# Shaping a minibinder against PanM

PanM from Providencia is the protein that activates the self-cleavage of aspartate 1-decarboxylase. The site addressed here combined the start of its chain (M1, R2, L3), a hydrophobic patch around F46, L51 and V79, a loop carrying T74, R77 and G78, and a helical face running from L81 to R89.

Target sequence: MRLTIIPLVNPTEHQYQDLDKIWPDQNKEKRIQPFDETNLIYAARFNDRLLAAAKVTINQTQGVIADFCVREVTRRRGVGLYLLQEILRVHPDVSVWQFKFDGLDEKQIQVMHAFLTTCGFHATSQTGVWEFKIGHLDEIK

Starting binder, 88 residues: SKEEKVKIMLKIAEYLVKKYLGKLSPKEAMRKIDEELEKGMEKLFGDDPDVDDIFLFLVMSRLREKVRRMFRRNGIDLGPNFFFFNNQ

In the starting model, binder helix 2 met target M1 and R2, helix 3 laid F57 across the hydrophobic patch, and helix 4 and the loop before it reached toward the target's helical face. All structures here were computed, and every binding verdict is a prediction drawn from a modeled interface, with nothing measured. Each variant was built on the best design so far, called the reference, and compared with it.

## Helix 3 and the start of the target chain

In the presence of I54->V/S61->M, predicted binding fell sharply. Binder I54 had rested against target R49 and T74, and S61 against R77. The variant could not be placed on the target with confidence, so its contacts offered no explanation, and neither swap could be singled out.

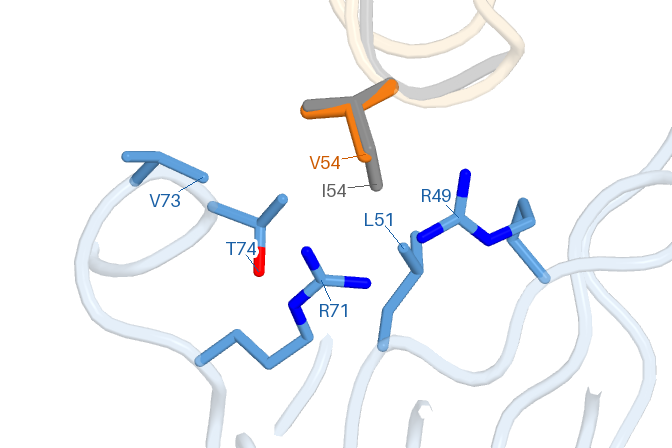
Binder I54->V near target R49, L51 and T74, with the old side chain gray, the new one orange and target residues blue. In every panel, a dashed line is a polar contact in that particular model; the text follows the consensus of the predictions, so the two can differ.

E38->Q/R64->Y/P80->A/Q88->R scored as a predicted gain and became the reference. Binder Q38 kept the glutamate's hydrogen bond to the backbone of target M1 and also nestled against that residue. Y64, replacing an arginine with no stable contact, grazed target R2. A80 gave up the proline's contact with target L81, and R88 lost the glutamine's faint touch on R2 without settling elsewhere in this model. The credit belonged to the group.

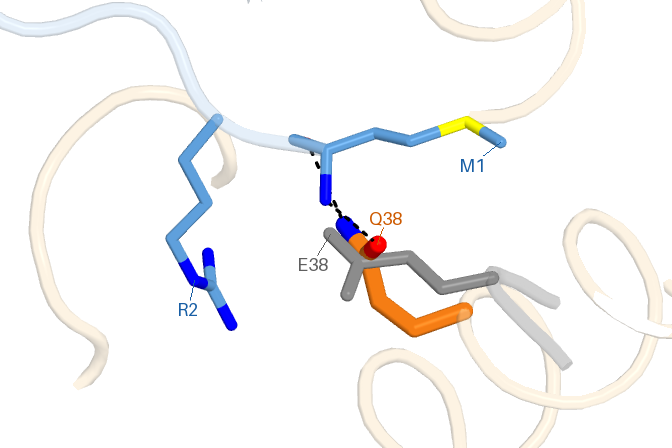
Binder E38->Q beside target M1 and R2.

After N86->M, the binder was predicted to hold the target more tightly, and the swap was kept. The asparagine had only brushed target R2, and the methionine found no lasting partner. Nearby, however, binder F84 now lay against target G78 and Y82 and hydrogen-bonded to Y82 through its backbone. The benefit was probably indirect, coming from how helix 4 sat.

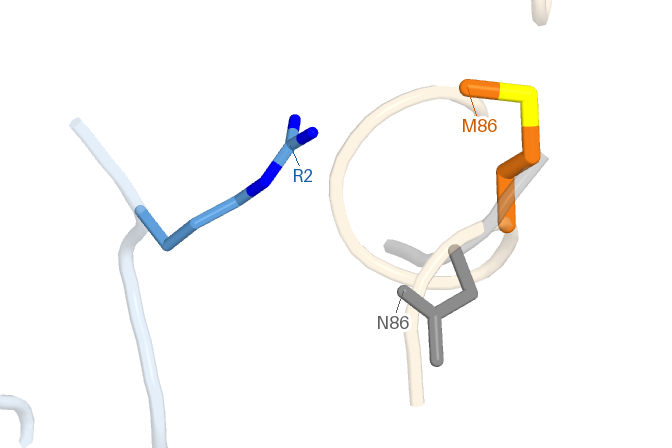
Binder N86->M near target R2.

With Q38->K, modeled binding appeared diminished. Lysine still touched target M1 but lost the backbone hydrogen bond. Binder D34 also lost its salt bridge to target R2, and binder R88 lost a contact it had by then formed with target E86. New contacts from binder D53 and N87 evidently did not compensate. A positive charge may have been a poor neighbor for R2.

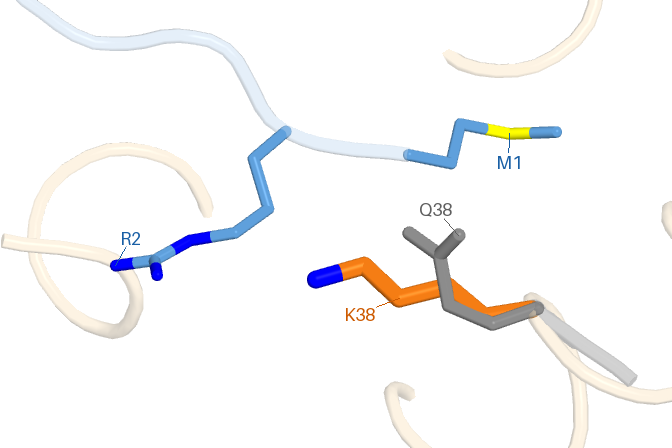
Binder Q38->K beside target M1 and R2.

## The aromatic side chains near target R77

The predicted verdict on F84->Y was a gain, and it joined the reference. The ring kept its place against target L3, G78 and Y82, and the backbone hydrogen bond to Y82 survived. The variant added a hydrogen bond to the backbone of target R77. Tyrosine's hydroxyl was the likely source of the improvement, supplying a polar anchor without sacrificing ring packing.

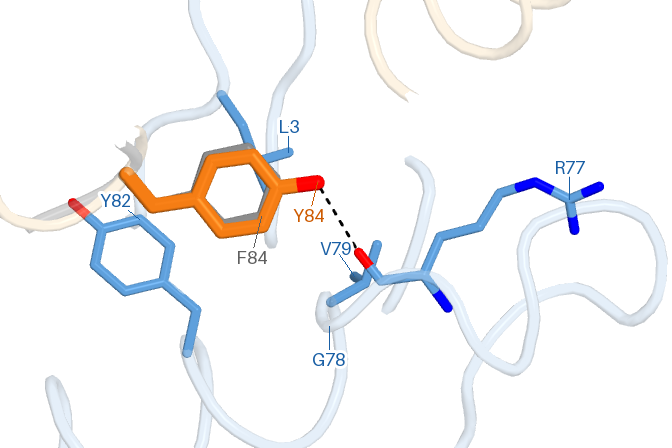
Binder F84->Y among target L3, R77, G78, V79 and Y82.

After F57->L, the modeled grip was far looser than the reference's. Phenylalanine had spanned target F46, L51, T74, R77 and V79, whereas leucine no longer reached R77 or V79. Binder I54 and S61 also came away from target R49 and R77, although N81 and N87 picked up contacts. Hydrophobicity alone seemed insufficient for a patch this broad.

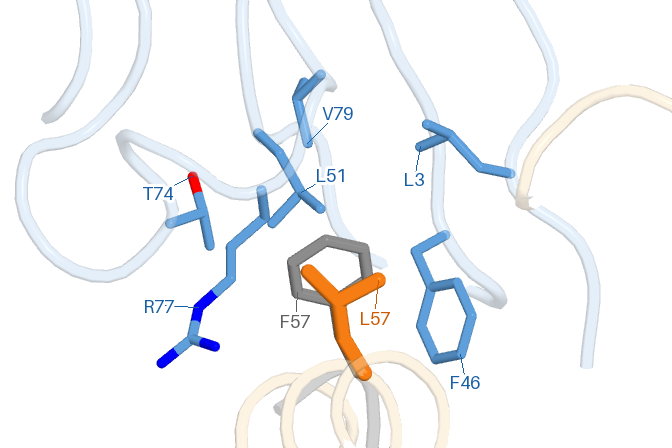
Binder F57->L against target F46, L51, T74, R77 and V79.

## The binder's tail and helix 2

In the presence of R88->M, predicted binding weakened. Binder R88 had leaned on target E86 and R89, forming a salt bridge with E86 despite the like charge of R89 close by. Methionine merely skimmed E86. The charge pair was apparently worth more than relief from that repulsion.

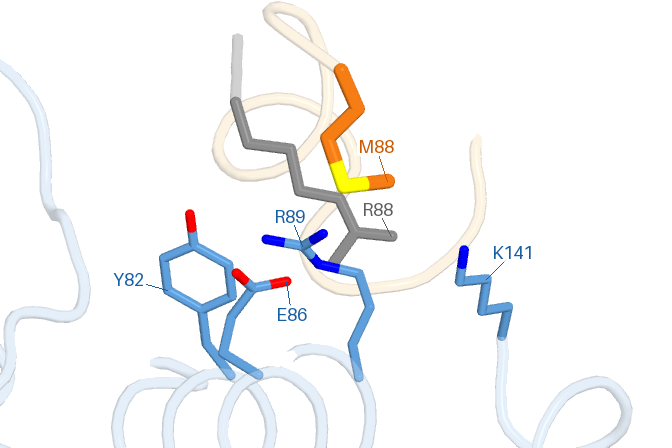
Binder R88->M near target Y82, E86 and R89.

Q38->D was scored as a predicted loss. Glutamine had both touched target M1 and hydrogen-bonded to its backbone, while aspartate hardly reached it. The shorter, charged side chain seemed less able to hold that position.

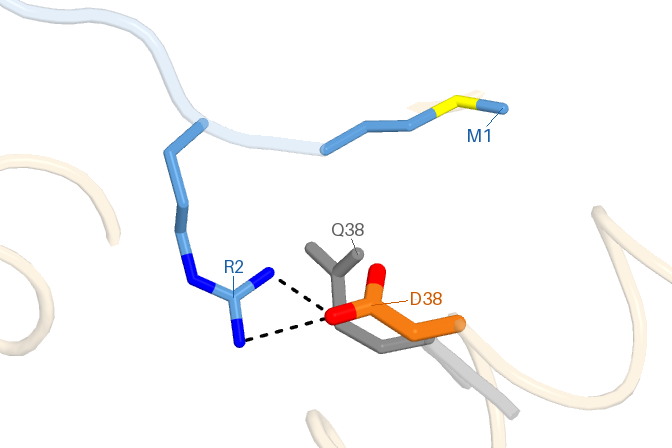
Binder Q38->D beside target M1 and R2.

After Q38->E/N81->D/Y84->F/N87->I, the binder was expected to hold much more loosely. E38 lost the hydrogen bond to target M1, and F84 lost those to R77 and Y82. Binder N81 had been bonded to the backbone of target G78, but D81 only grazed L81 and Q85. I87 traded contact with target R2 for packing and a backbone hydrogen bond with L3. Binder D52 gained a salt bridge to target R49, while L56, S61 and F85 each lost packing. The changes were too widespread to blame one swap.

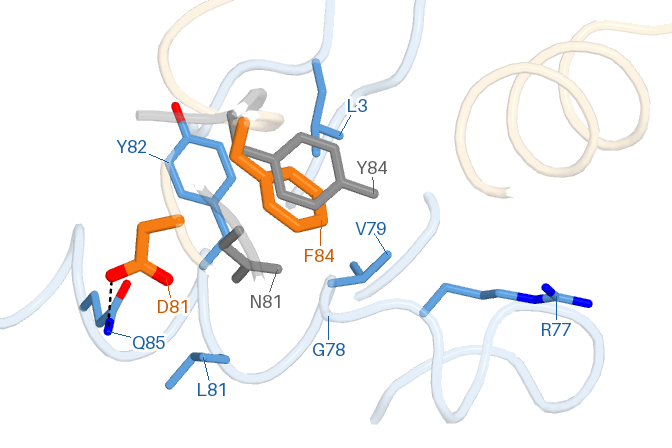
Binder Y84->F and N81->D near target R77, G78, L81, Y82 and Q85.

## Helix 4 and the target's helical face

With M30->A/F85->V, predicted binding was enhanced, and both swaps were carried forward. Position 30 had no stable target contact before or after. Binder F85 had pressed against target Y82 and Q85, whereas valine only just reached Y82. Meanwhile, binder N81 left target G78, settled against L81 and Y82, and hydrogen-bonded to Q85. The smaller side chain may have made room for that move, though an effect of A30 could not be excluded.

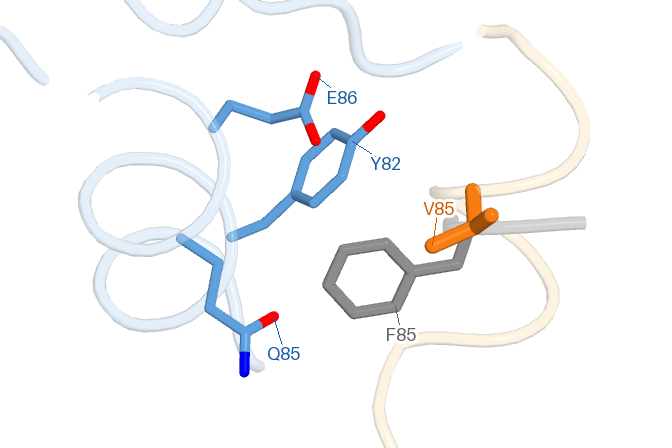
Binder F85->V near target Y82, Q85 and E86.

R88->V drew a predicted verdict of loss. The contacts with target E86 and R89 disappeared, salt bridge included, leaving a faint touch on Y82. Like methionine, valine had no charge to offer E86, which plausibly explained both results.

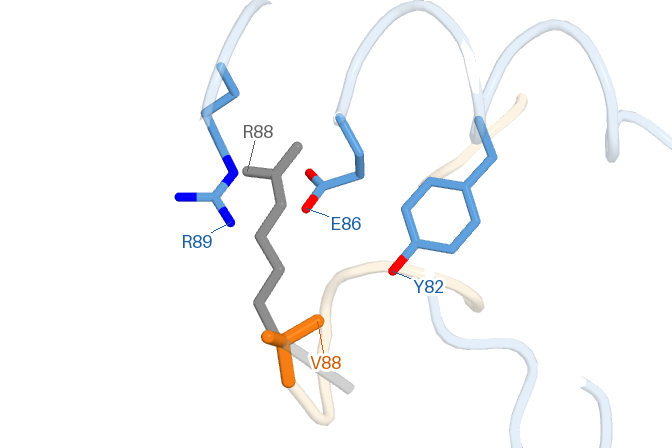
Binder R88->V near target Y82, E86 and R89.

## Helices 2 and 3 around target R2 and R77

After Q38->L/S61->V, the modeled hold was looser than the reference's. Leucine, whose side chain cannot hydrogen-bond, left target M1 for R2. V61 touched target R77 just as serine had, and binder F57 gained contact with L3. The missing bond to M1 was a plausible cost, but the two swaps were not separated.

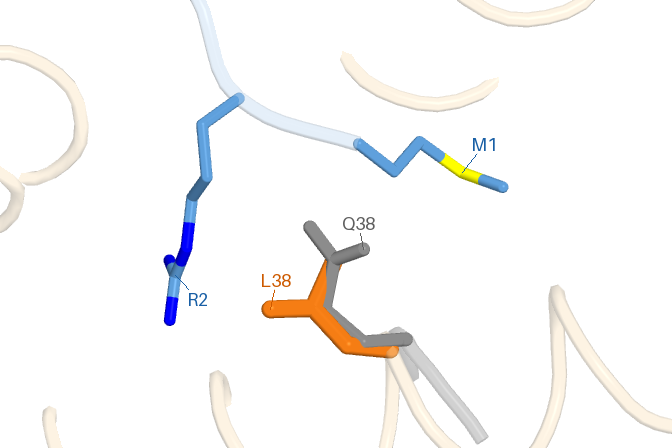
Binder Q38->L beside target M1 and R2.

In the presence of D34->R/Q38->N/S61->A/R88->Y, predicted binding dropped steeply. N38 preserved the contacts with target M1, and A61 still touched R77. However, neither R34 nor Y88 found a stable partner, so the salt bridges to target R2 and E86 both vanished. Binder N87 also slipped off R2. Losing these charge pairs together probably contributed.

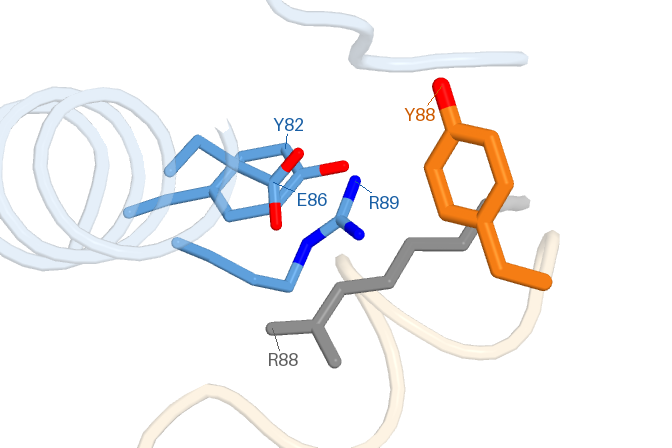
Binder R88->Y near target Y82, E86 and R89.

## The loop at position 81 and the flanking helices

D34->K/I54->A/S61->I/N81->D scored as a large predicted loss. In the reference, these binder positions had engaged target R2, R49, R77 and the L81/Y82/Q85 surface, respectively. No reliable bound arrangement emerged for the variant, so the cause could not be traced through contacts.

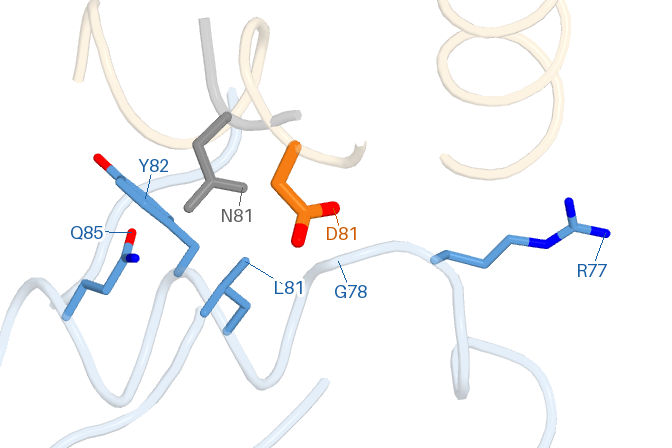
Binder N81->D near target G78, L81, Y82 and Q85.

After N81->F, the binder was predicted to hold far more loosely. The ring touched target L81 but lost asparagine's contact with Y82 and its hydrogen bond to Q85. Binder Y84 also lifted off target G78. This spot seemed to suit a compact, neutral amide, and the bulky ring may have disturbed its neighbor.

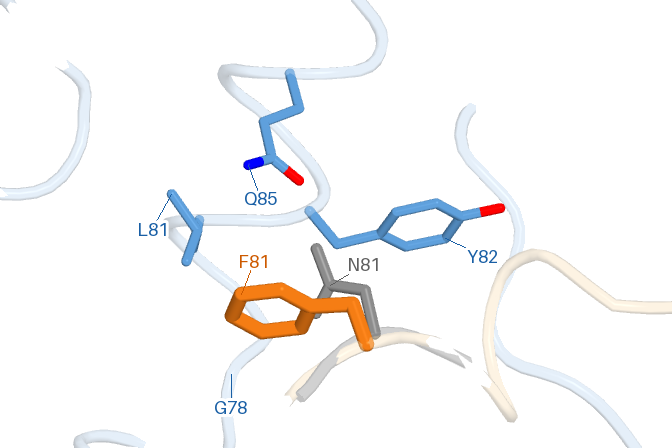
Binder N81->F near target G78, L81, Y82 and Q85.

With Q38->D/Y64->R/F83->Y/Y84->F, modeled binding was greatly diminished. This time D38 retained the contacts with target M1, and R64 bonded to the M1 backbone where tyrosine had only grazed M1 and R2. Position 83 stayed out of steady contact. F84 lost the hydrogen bond to target R77, while binder D34 and R88 lost their salt bridge to R2 and packing with E86, respectively. New contacts from binder D53 and N87 did not rescue the variant. The result fit the earlier preference for Y84 without isolating it.

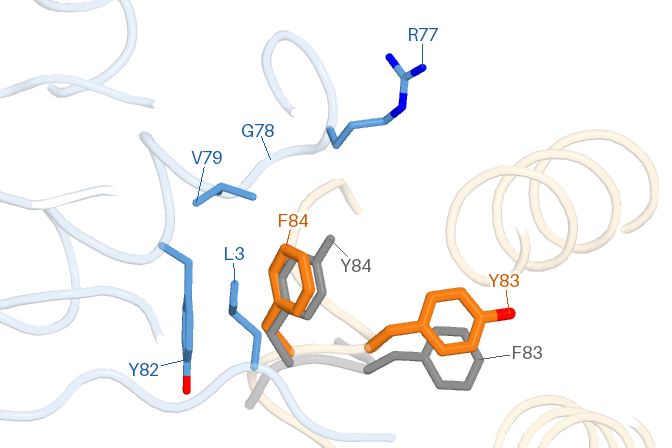
Binder Y84->F and F83->Y, with target L3, R77, G78, V79 and Y82.

The predicted verdict on S61->E was a loss. Glutamate might have paired with target R77, but it simply rested against it as serine had, with no salt bridge. The contacts did not explain the decline.

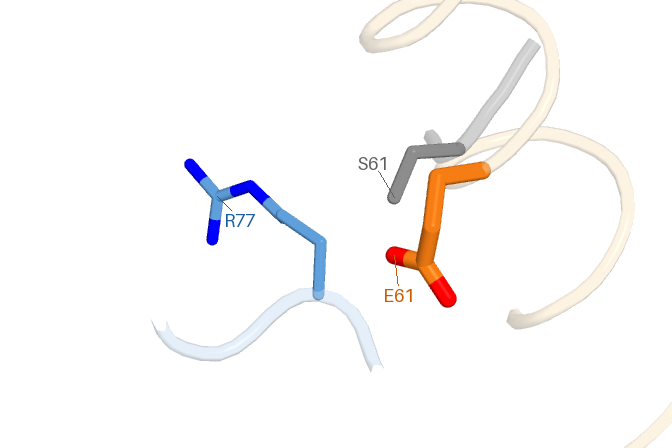
Binder S61->E beside target R77.

After L58->D/V85->F, the expected hold was weaker than the reference's. D58 replaced leucine's packing against target R77 with a salt bridge. F85 regained contact with target Y82 and Q85, and binder N81 retreated to G78, abandoning L81, Y82 and Q85. That reversal supported the idea that bulk at position 85 displaced N81, although either swap could have caused the loss.

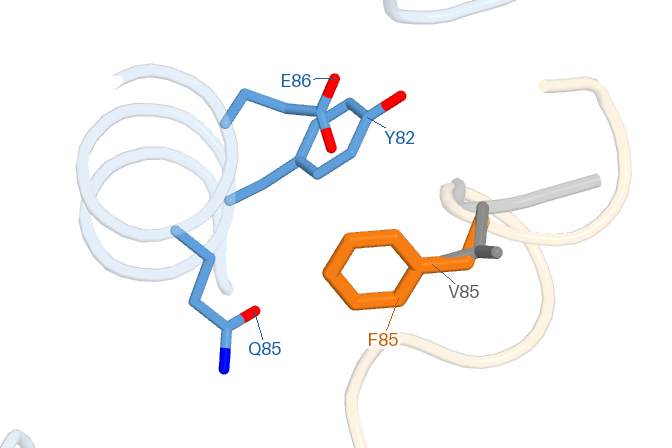
Binder V85->F near target Y82, Q85 and E86.

## The assembled interface

The best design was the reference established by M30->A/F85->V. It carried M30->A/E38->Q/R64->Y/P80->A/F84->Y/F85->V/N86->M/Q88->R. Its modeled interface was confident, and its predicted binding was far better than the starting design's.

Final binder: SKEEKVKIMLKIAEYLVKKYLGKLSPKEAARKIDEELQKGMEKLFGDDPDVDDIFLFLVMSRLYEKVRRMFRRNGIDLGANFFYVMNR

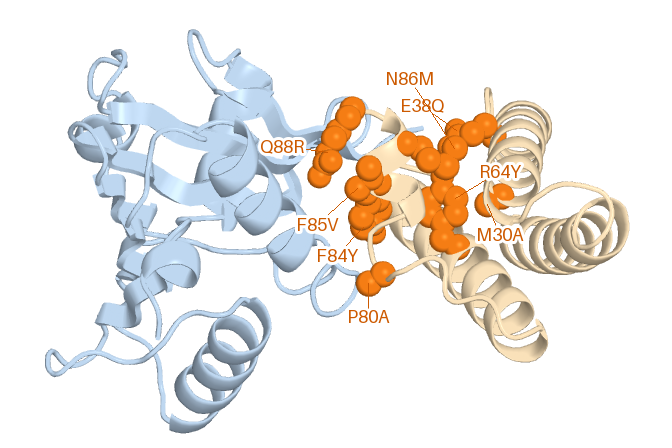
The final complex, with the target pale blue, the binder pale orange and side chains that differ from the start shown as orange spheres.

## What PanM wants from a binder

The predictions favored two aromatic anchors on the binder: phenylalanine at 57 to cover the target's hydrophobic patch, and tyrosine at 84 to lie against L3, G78 and Y82 while bonding to the R77 backbone. Around them, they favored glutamine at 38 for the backbone of target M1, asparagine at 81 for target Q85, and arginine at 88 for target E86. Methionine at 86 helped without a steady contact of its own.

Other preferences rested on grouped swaps and were less certain: aspartate at 34 opposite target R2, hydrophobic I54 and L58 against target R49 and R77, and a small side chain at 85. Binder M41, L56 and M60 surrounded target M1, and D53 bonded to N47, but none of these was varied.

The predictions argued against shrinking F57, putting a bulky ring at 81, placing lysine or aspartate at 38, or trading R88 for a hydrophobic residue. They also favored leaving serine at 61, since every variant that replaced it fared worse, even when it offered an acid to the neighboring target arginine.